Changes to an antibody Fv against a BIG2 domain-containing protein

The target is a BIG2 domain-containing protein from Bacillaceae.

Target sequence: MLSEEYAMLEVGESKIIQAQLKSDWVENDAKFIWESKDQENLTITPMDDSSITIKAIKPGVTHIQVKEQLSGKTKEMKIRVVEK

Starting Fv, numbered sequentially along each chain: VH: QVQLVQSGAEVKKPGSSVKVSCKASGGSFRNSIISWVRQAPGQGLEWMGWILVITDLTNYAQKFQGRVIITADESSNTAYMELNSLKSEDTAVYYCAKKDVGKPGNKATGRKYKSDIWGQGTMVTVSS VL: DIVLTQTPLSLPVSLGDQASISCRSSQSLLDSFGSKYLHWYLQKPGQSPKLLIYKVSNRFSGVPDRFSGSGSGTDFTLKISRVEAEDLGVYFCSQTNPLQPTTFGAGTKLELK

This is the structural model for those sequences.
């Protein structure tokens, strides 16, 4: 589960994106693997185990994929970057 | 060894502004979050906001929205907190704290909690 | 904002006692991200706060194993199995979910009887 499934950003704008693993236990070392589908449009900065910050670089439409390592489940988020 | 050294104590009049500095030595300043937390005499901790240095993304507590400006200067490895329109209730020790984040790129993997370093605190006294 | 309520506010002990400190959140932290953003700090007199326990139950580097954290949902506990003199001070719980304003509990003063 992602905190958002779609975002629109202006070039230079940053946004926090958070993944959630549904779990009923207290300790969890869930590992998320994040990837920008178009490395020229966005950069990703890992903030913690479950959160990243994305920064818009170039106009266009791109996607971010998150994969939960143990289950292999993936989600994608669509990002539209517009000129300022 | 990572250290945060803050600017010295200040005495200010109501209605003025204060700008506290927080200089990091050791470790990566660029790949970090710098948080600002204050503590009034005899009171608990109150979060003011943070900055993600690499992106300049800031997040401010609602109480301080419009009065606080948090900035970072990578060339000097120094973060700043400016608080405007000071009131006597703003008398407190102001702390900066640093937490590491990952390097920017097109891929990212979650990382374990790695660091949590606090500055020595800066006393700001607001009195007429 | 998520309000963190600590009890007790003052905890007088003798050295060697077990101590237990409670932190209750106004919202379930599990609904956001399974309580991974709940932490404990110790502030000794005249010092900056120092991290003790992160993500509910993980001891930070250099923290003795007499400290343990537990809890889920809205109820969290810090335990000290045998209080030593260097453990005296004020303990704060904190939540730091980056999608939320960071908040702190009011603190619990651990002090000698």
């Amino acid at each position: 589960m992602l905190s958002e499934e779609y975002a629109m950003l202006e070039v230079g704008e940053s946004k926090i994106i958070q993944a959630q693993l549904k779990s009923d236990w207290v300790e969890n070392d869930a590992k998320f693997i994040w990837e920008s589908k178009d490395q020229e449009n966005l950069t990703i900065t890992p903030m913690d185990d479950s959160s990243i910050t994305i920064k818009a670089i170039k106009p266009g439409v791109t996607h971010i994929q998150v994969k939960e390592q143990l289950s292999g489940k993936t989600k994608e988020m669509k990002i539209r970057v517009v000129e300022k | 060894q990572v250290q945060l050294v803050q600017s010295g104590a200040e005495v200010k009049k109501p209605g003025s502004s204060v700008k506290v500095s927080c200089k990091a030595s050791g470790g990566s300043f660029r790949n970090s979050i710098i948080s600002w937390v204050r503590q009034a005499p005899g009171q608990g901790l109150e979060w003011m906001g943070w900055i993600l240095v690499i992106t300049d993304l800031t997040n401010y507590a609602q109480k301080f929205q419009g009065r606080v400006i948090i900035t970072a200067d990578e060339s000097s490895n120094t973060a700043y907190m400016e608080l405007n329109s000071l009131k006597s209730e703003d008398t407190a020790v102001y702390y900066c704290a640093k937490k590491d984040v990952g390097k920017p790129g097109n891929k990212a993997t979650g990382r374990k909690y790695k660091s949590d370093i606090w500055g020595q605190g800066t006393m700001v006294t607001v009195s007429s | 904002d998520i309000v963190l309520t600590q009890t007790p506010l003052s905890l007088p002990v003798s050295l060697g006692d077990q101590a237990s400190i409670s932190c209750r959140s106004s919202q379930s932290l599990l609904d956001s991200f399974g309580s991974k953003y709940l932490h404990w700090y110790l502030q000794k007199p005249g010092q900056s706060p120092k991290l003790l326990i992160y993500k509910v139950s993980n001891r930070f580097s250099g923290v003795p194993d007499r400290f343990s954290g537990s809890g889920s949902g809205t109820d969290f506990t810090l335990k000290i199995s045998r209080v030593e003199a260097e453990d005296l001070g004020v303990y704060f719980c904190s939540q730091t979910n980056p999608l939320q304003p960071t908040t702190f509990g009011a603190g619990t003063k651990l002090e000698l009887k």

All structures and shifts in binding described here are predictions, not measurements.

Step 1 changes VH T to W at position 55 and G to L at 105, with VL K to Y at 36 and S to H at 57. The predicted effect is to reduce binding sharply relative to the starting template. VH T55 originally lies near target S14 and T53, and VH G105 hydrogen-bonds to the target I44 backbone. Added bulk may crowd these sites, but the variant cannot be placed reliably on the target.

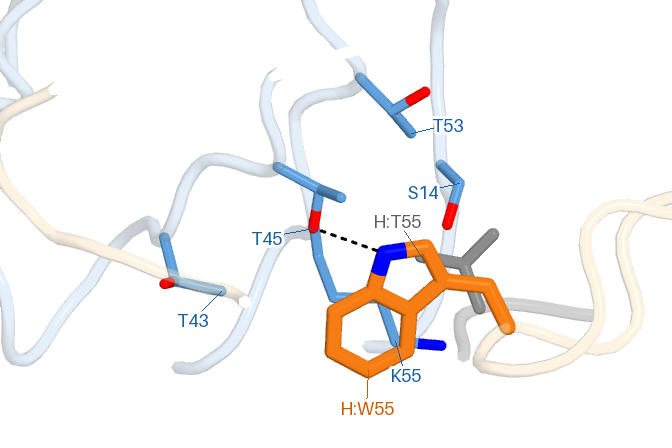
VH T to W at 55 near target S14, T53 and K55, with the old side chain gray, the new one orange and target residues blue. Only one of the repeated predictions is pictured each time, with dashes for its possible hydrogen bonds; a bond that most other predictions lack is treated as absent in the text.

Step 2 changes VL D to Q at position 31 and K to T at 36. We would expect weaker binding than the template's. Neither CDR-L1 position makes much contact, so the cost may be indirect: neighboring VL Y37 trades its hydrogen bonds to target Q18 and S51 for bonding to D49.

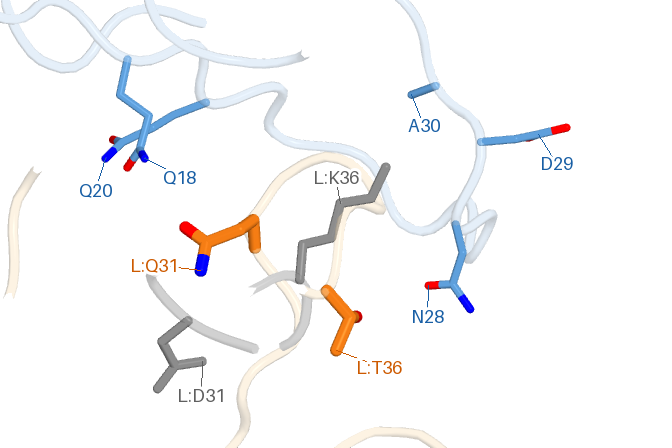
VL D to Q at 31 and K to T at 36, near target Q18, N28 and A30.

Step 3 changes VL S to L at position 32 and S to P at 35. The predicted verdict is improved binding, and this becomes the template. The new residues scarcely meet the target, but VL F33 gains contact with target M1, and VL K36 with target S50. The pair may favor a better-fitting CDR-L1 shape, since proline restricts the backbone.

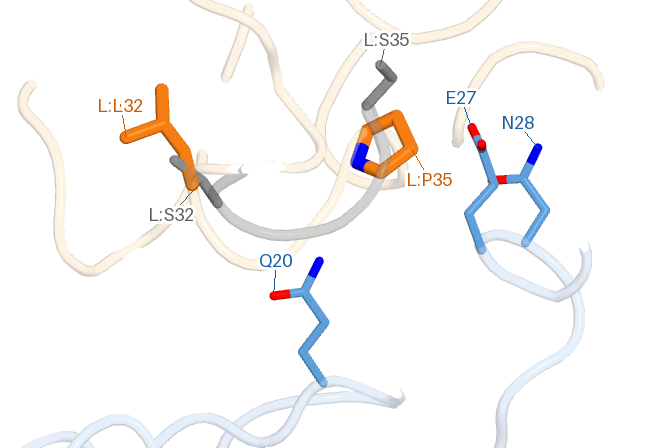
VL S to L at 32 and S to P at 35, near target Q20 and N28.

Step 4 changes VH G to K at position 110, with VL L to H at 30, S to Q at 57 and N to Q at 97. Per the model, affinity probably falls steeply. VH K110 rests against target K31 but loses glycine's backbone bond to target F32. VL positions 30 and 97 also lose their hydrogen bonds to target Q20 and Q18, respectively.

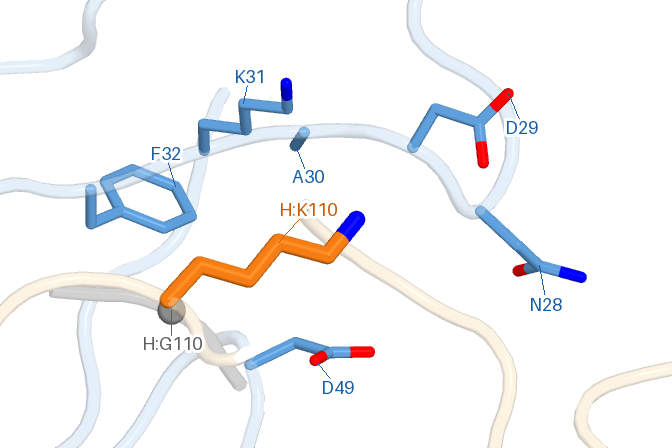
VH G to K at 110, near target K31 and F32.

Step 5 changes VH W to F at position 50, A to Y at 108 and G to H at 110, with VL L to T at 99. Swapping these in is predicted to leave a weaker binder. The smaller VH F50 no longer reaches target I16, and VH Y108 stops packing against target W34. VH H110 bonds to the backbone of target D48 instead of F32.

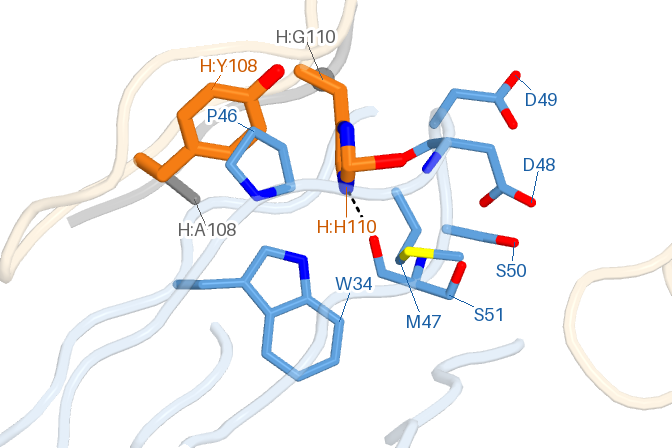
VH A to Y at 108 and G to H at 110, near target W34, P46 and D48.

Step 6 changes VL L to I at position 99, and the modelled effect is to reduce binding. Both CDR-L3 side chains contact target I16 and Q18, but VL Y37 loses its bond to Q18. Isoleucine's different branching may disturb that polar contact.

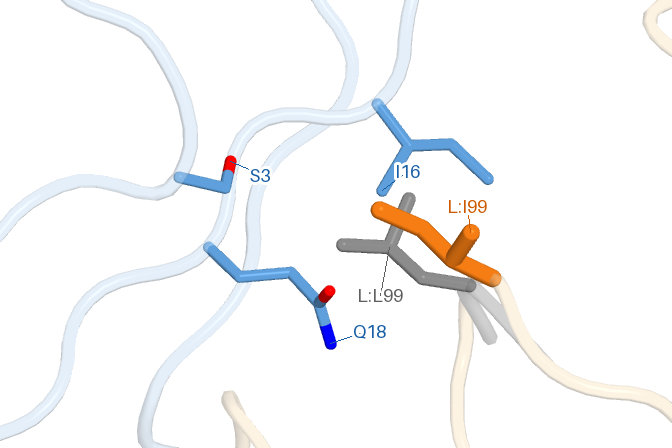
VL L to I at 99, near target I16 and Q18.

Step 7 changes VH A to V at position 108. We would expect stronger binding, and the variant becomes the template. This CDR-H3 residue keeps its backbone bond to target W34 and its packing against W34 and P46, and now also reaches target I44. Valine appears to fill a hydrophobic recess that alanine leaves partly empty.

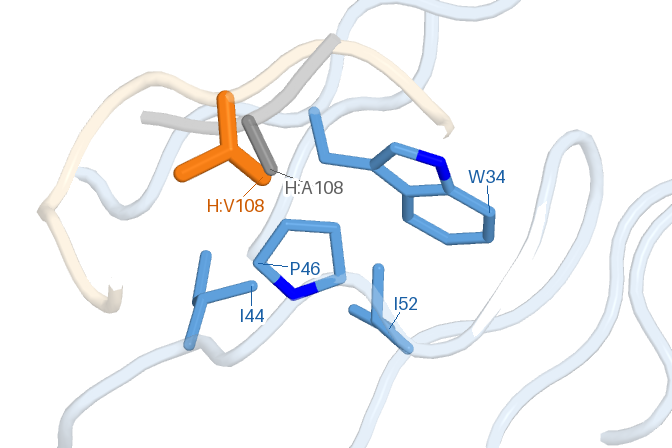
VH A to V at 108, near target W34, I44 and P46.

Step 8 changes VH V to F at position 101 and G to A at 110, with VL L to I at 30 and F to H at 33. The computed verdict is much worse binding. VL F33 covers target M1 to S3 and Q18 to Q20, whereas the more polar histidine only grazes Q18 and Q20. CDR-H3 also loses backbone bonds to target F32 and P46.

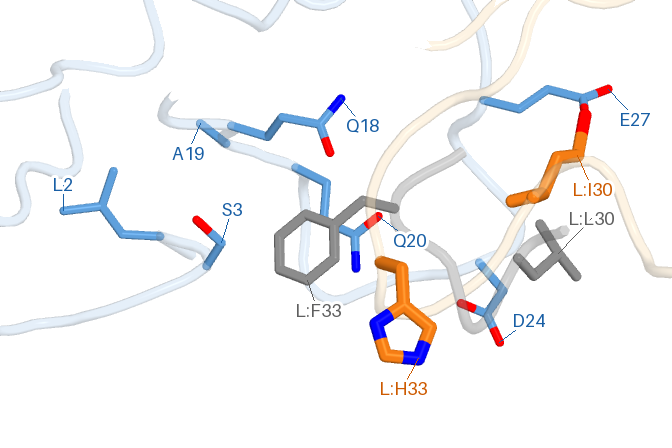
VL F to H at 33 and L to I at 30, near target L2, Q18 and Q20.

Step 9 changes VH I to E at position 33, L to F at 57, G to T at 102 and K to R at 107. Per the model, affinity probably drops greatly. No dependable complex emerges, so the cause is unclear. A charge beside hydrophobic target M47, or a side chain where VH G102 meets the target P46 backbone, could contribute.

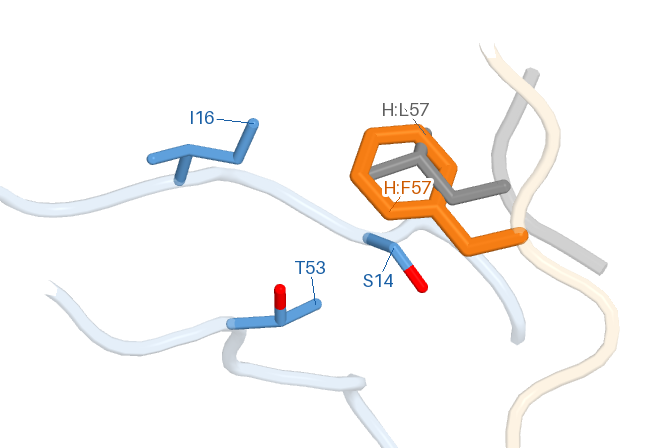
VH L to F at 57, near target S14, I16 and T53.

Step 10 changes only VH L to F at position 57. This swap is predicted to leave about as good a binder, and the template stays. The CDR-H2 ring adds target K15 and T53 to leucine's contacts with S14 and I16, without evident benefit. Alone, it does not explain step 9.

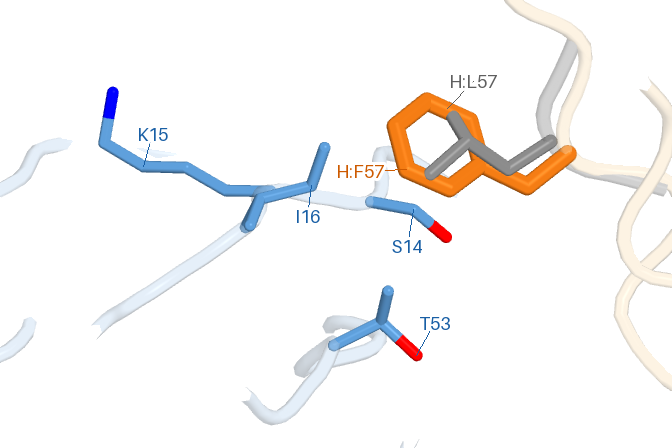
VH L to F at 57, near target S14, K15, I16 and T53.

Step 11 changes VH K to R at position 99, which does essentially nothing to predicted binding and is not kept. Lysine has no stable target contact, while arginine reaches the target M47 backbone. That hydrogen bond may only repay the cost of shedding water.

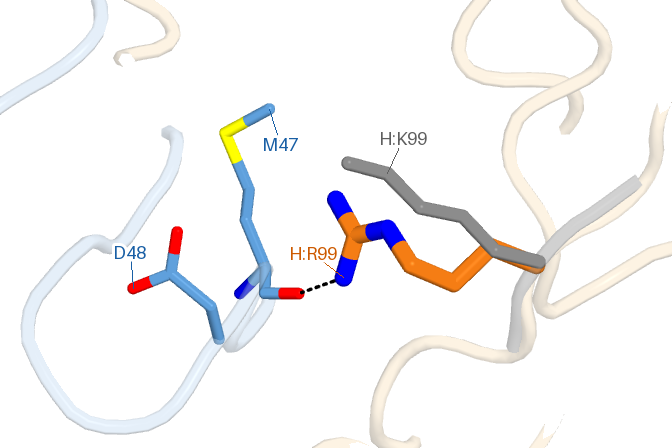
VH K to R at 99, near target M47 and D48.

Step 12 changes VH G to F at position 102 and VL Y to E at 37. We would expect far weaker binding. Tyrosine's hydrogen bonds to target Q18, D48 and S50 give way to a negative charge beside D48 and D49, which probably repel it. VH F102 contacts target P46 but loses the backbone bond, so either change could be costly.

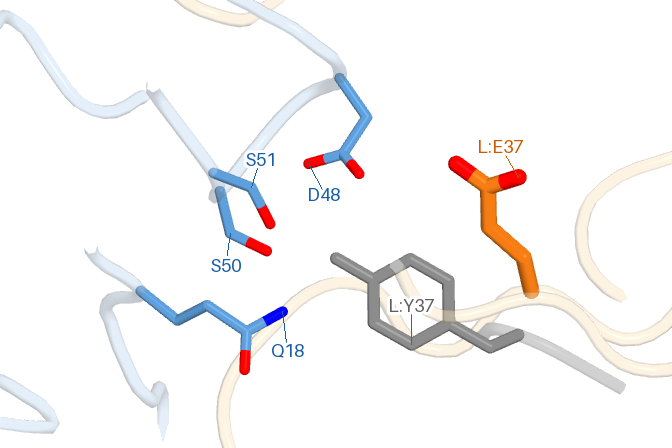
VL Y to E at 37, near target Q18, D48 and S50.

Step 13 changes VH L to S at position 52, G to I at 110 and R to Y at 111, with VL P to S at 98. The modelled verdict is greatly worsened binding. VH S52 loses leucine's contact with target T53, and CDR-H3 loses backbone bonds to target P46, D48 and D49. New bonds from VL S98 to target D48 and S51 apparently cannot compensate.

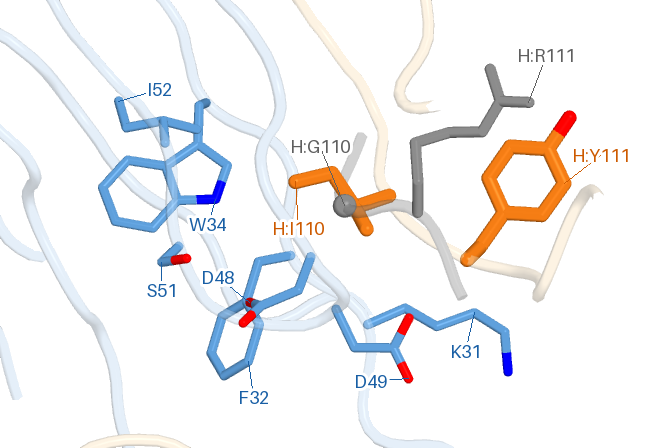
VH G to I at 110 and R to Y at 111, near target K31, F32, D48 and D49.

Step 14 changes VH V to F at position 101 and G to A at 110. Per the model, affinity probably falls sharply, even without the VL changes of step 8. VH F101 extends from target M47 onto T45 and P46, and VH A110 keeps the bond to target F32. However, VH G102 again loses its bond to target P46, suggesting that extra bulk displaces the loop.

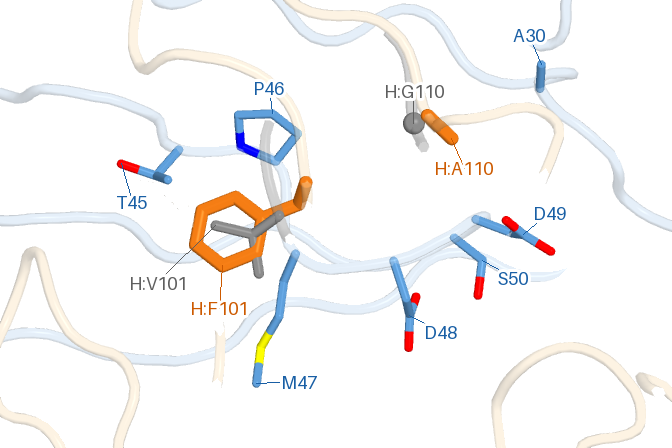
VH V to F at 101 and G to A at 110, near target P46, M47 and D49.

Step 15 changes VH I to Y at position 34, T to D at 55, R to V at 111 and Y to W at 113. These swaps are predicted to give a stronger binder, which becomes the template. Where threonine rests against target K55, VH D55 hydrogen-bonds to target S14 and T53. VH V111 keeps the backbone bonds to target D48 and D49 and adds packing against P46 and D48. VH positions 34 and 113 make no lasting target contact, though no change here can be credited separately.

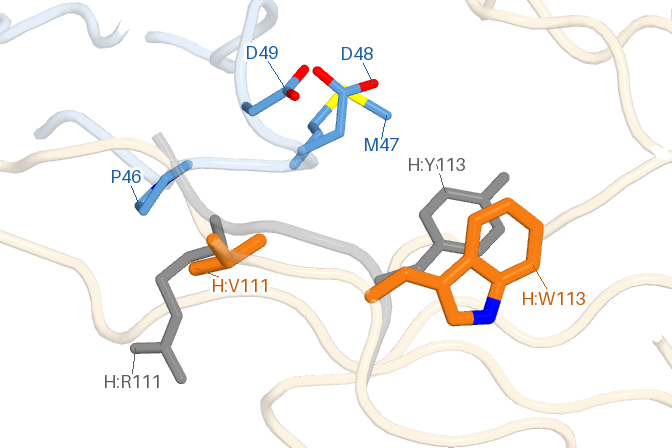
VH R to V at 111 and Y to W at 113, with target P46, D48 and D49.

Step 16 changes VL L to S at position 99, with essentially no effect on predicted binding, so leucine stays. Serine gives up packing against target I16 and Q18 but hydrogen-bonds to Q18 in place of VL Y37, apparently an even trade.

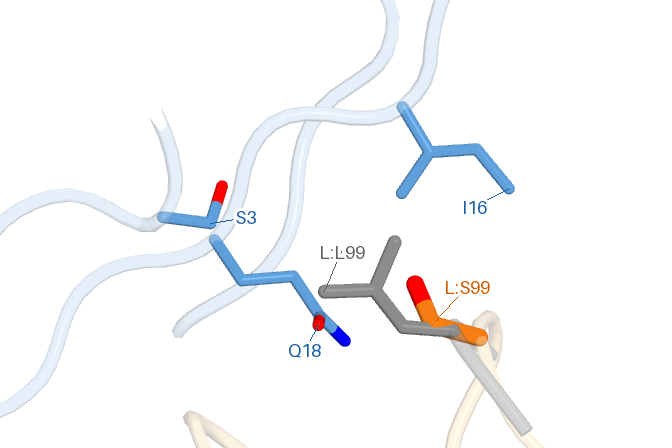
VL L to S at 99, near target I16 and Q18.

Step 17 changes VL K to T at position 36. We would expect binding on par with the template, which is retained. Lysine only brushes target V26, and threonine makes no stable contact. VL Y37 switches partners as in step 2, so that switch alone seems insufficient to explain the earlier loss.

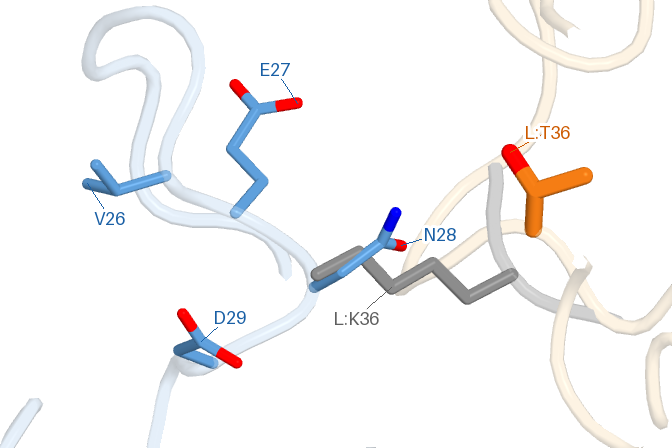
VL K to T at 36, near target V26 and N28.

Step 18 changes VH G to K at position 105 and VL L to V at 30. The predicted verdict is worsened binding. VH K105 keeps the backbone bond to target I44, and VL V30 gains a bond to target Q20. The cost may lie farther along CDR-H3, where VH V111 loses its backbone bonds to target D48 and D49.

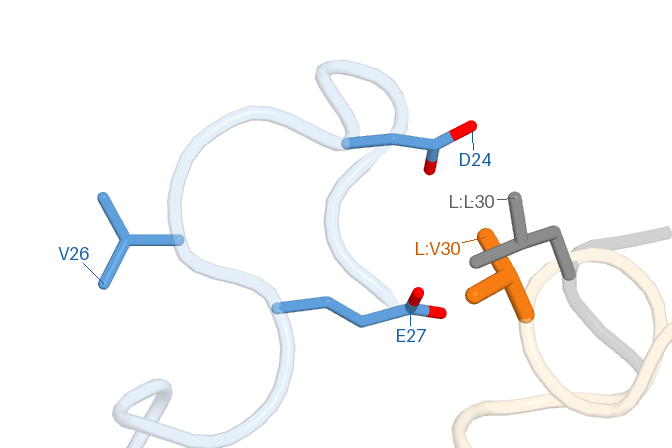
VL L to V at 30, near target D24, V26 and E27.

The best design is the step 15 template, which also carries the changes of steps 3 and 7 and is predicted to bind far better than the start.

Final Fv: VH: QVQLVQSGAEVKKPGSSVKVSCKASGGSFRNSIYSWVRQAPGQGLEWMGWILVIDDLTNYAQKFQGRVIITADESSNTAYMELNSLKSEDTAVYYCAKKDVGKPGNKVTGVKWKSDIWGQGTMVTVSS VL: DIVLTQTPLSLPVSLGDQASISCRSSQSLLDLFGPKYLHWYLQKPGQSPKLLIYKVSNRFSGVPDRFSGSGSGTDFTLKISRVEAEDLGVYFCSQTNPLQPTTFGAGTKLELK

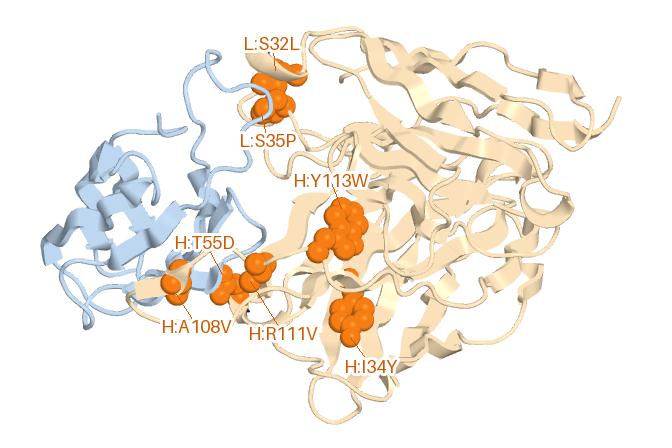
The final complex, with the target pale blue, the binder pale orange and side chains that differ from the start as orange spheres.

The predictions favor a CDR-H3 whose backbone pairs with target W34, S36, I44, P46, D48 and D49. They favor a compact hydrophobic valine at VH 108 and, as part of a group of changes, valine at VH 111 and a hydrogen-bonding aspartate at VH 55. Around this core, aromatic VH W50 covers target I16 and M47, VL F33 covers the target's N-terminus, VL Y37 bonds to target Q18 and D48, and VL K55 forms a salt bridge with target D49. Leucine at VL 32 and proline at VL 35 are favored as a pair.

The predictions disfavor variants that replace the glycines at VH 102, 105 or 110, enlarge VH V101, or put an acid beside target D48 and D49, although each was tested only alongside other changes. Extra side-chain contact does not by itself improve predicted binding, and it appears to be a poor trade for the backbone bond to target P46.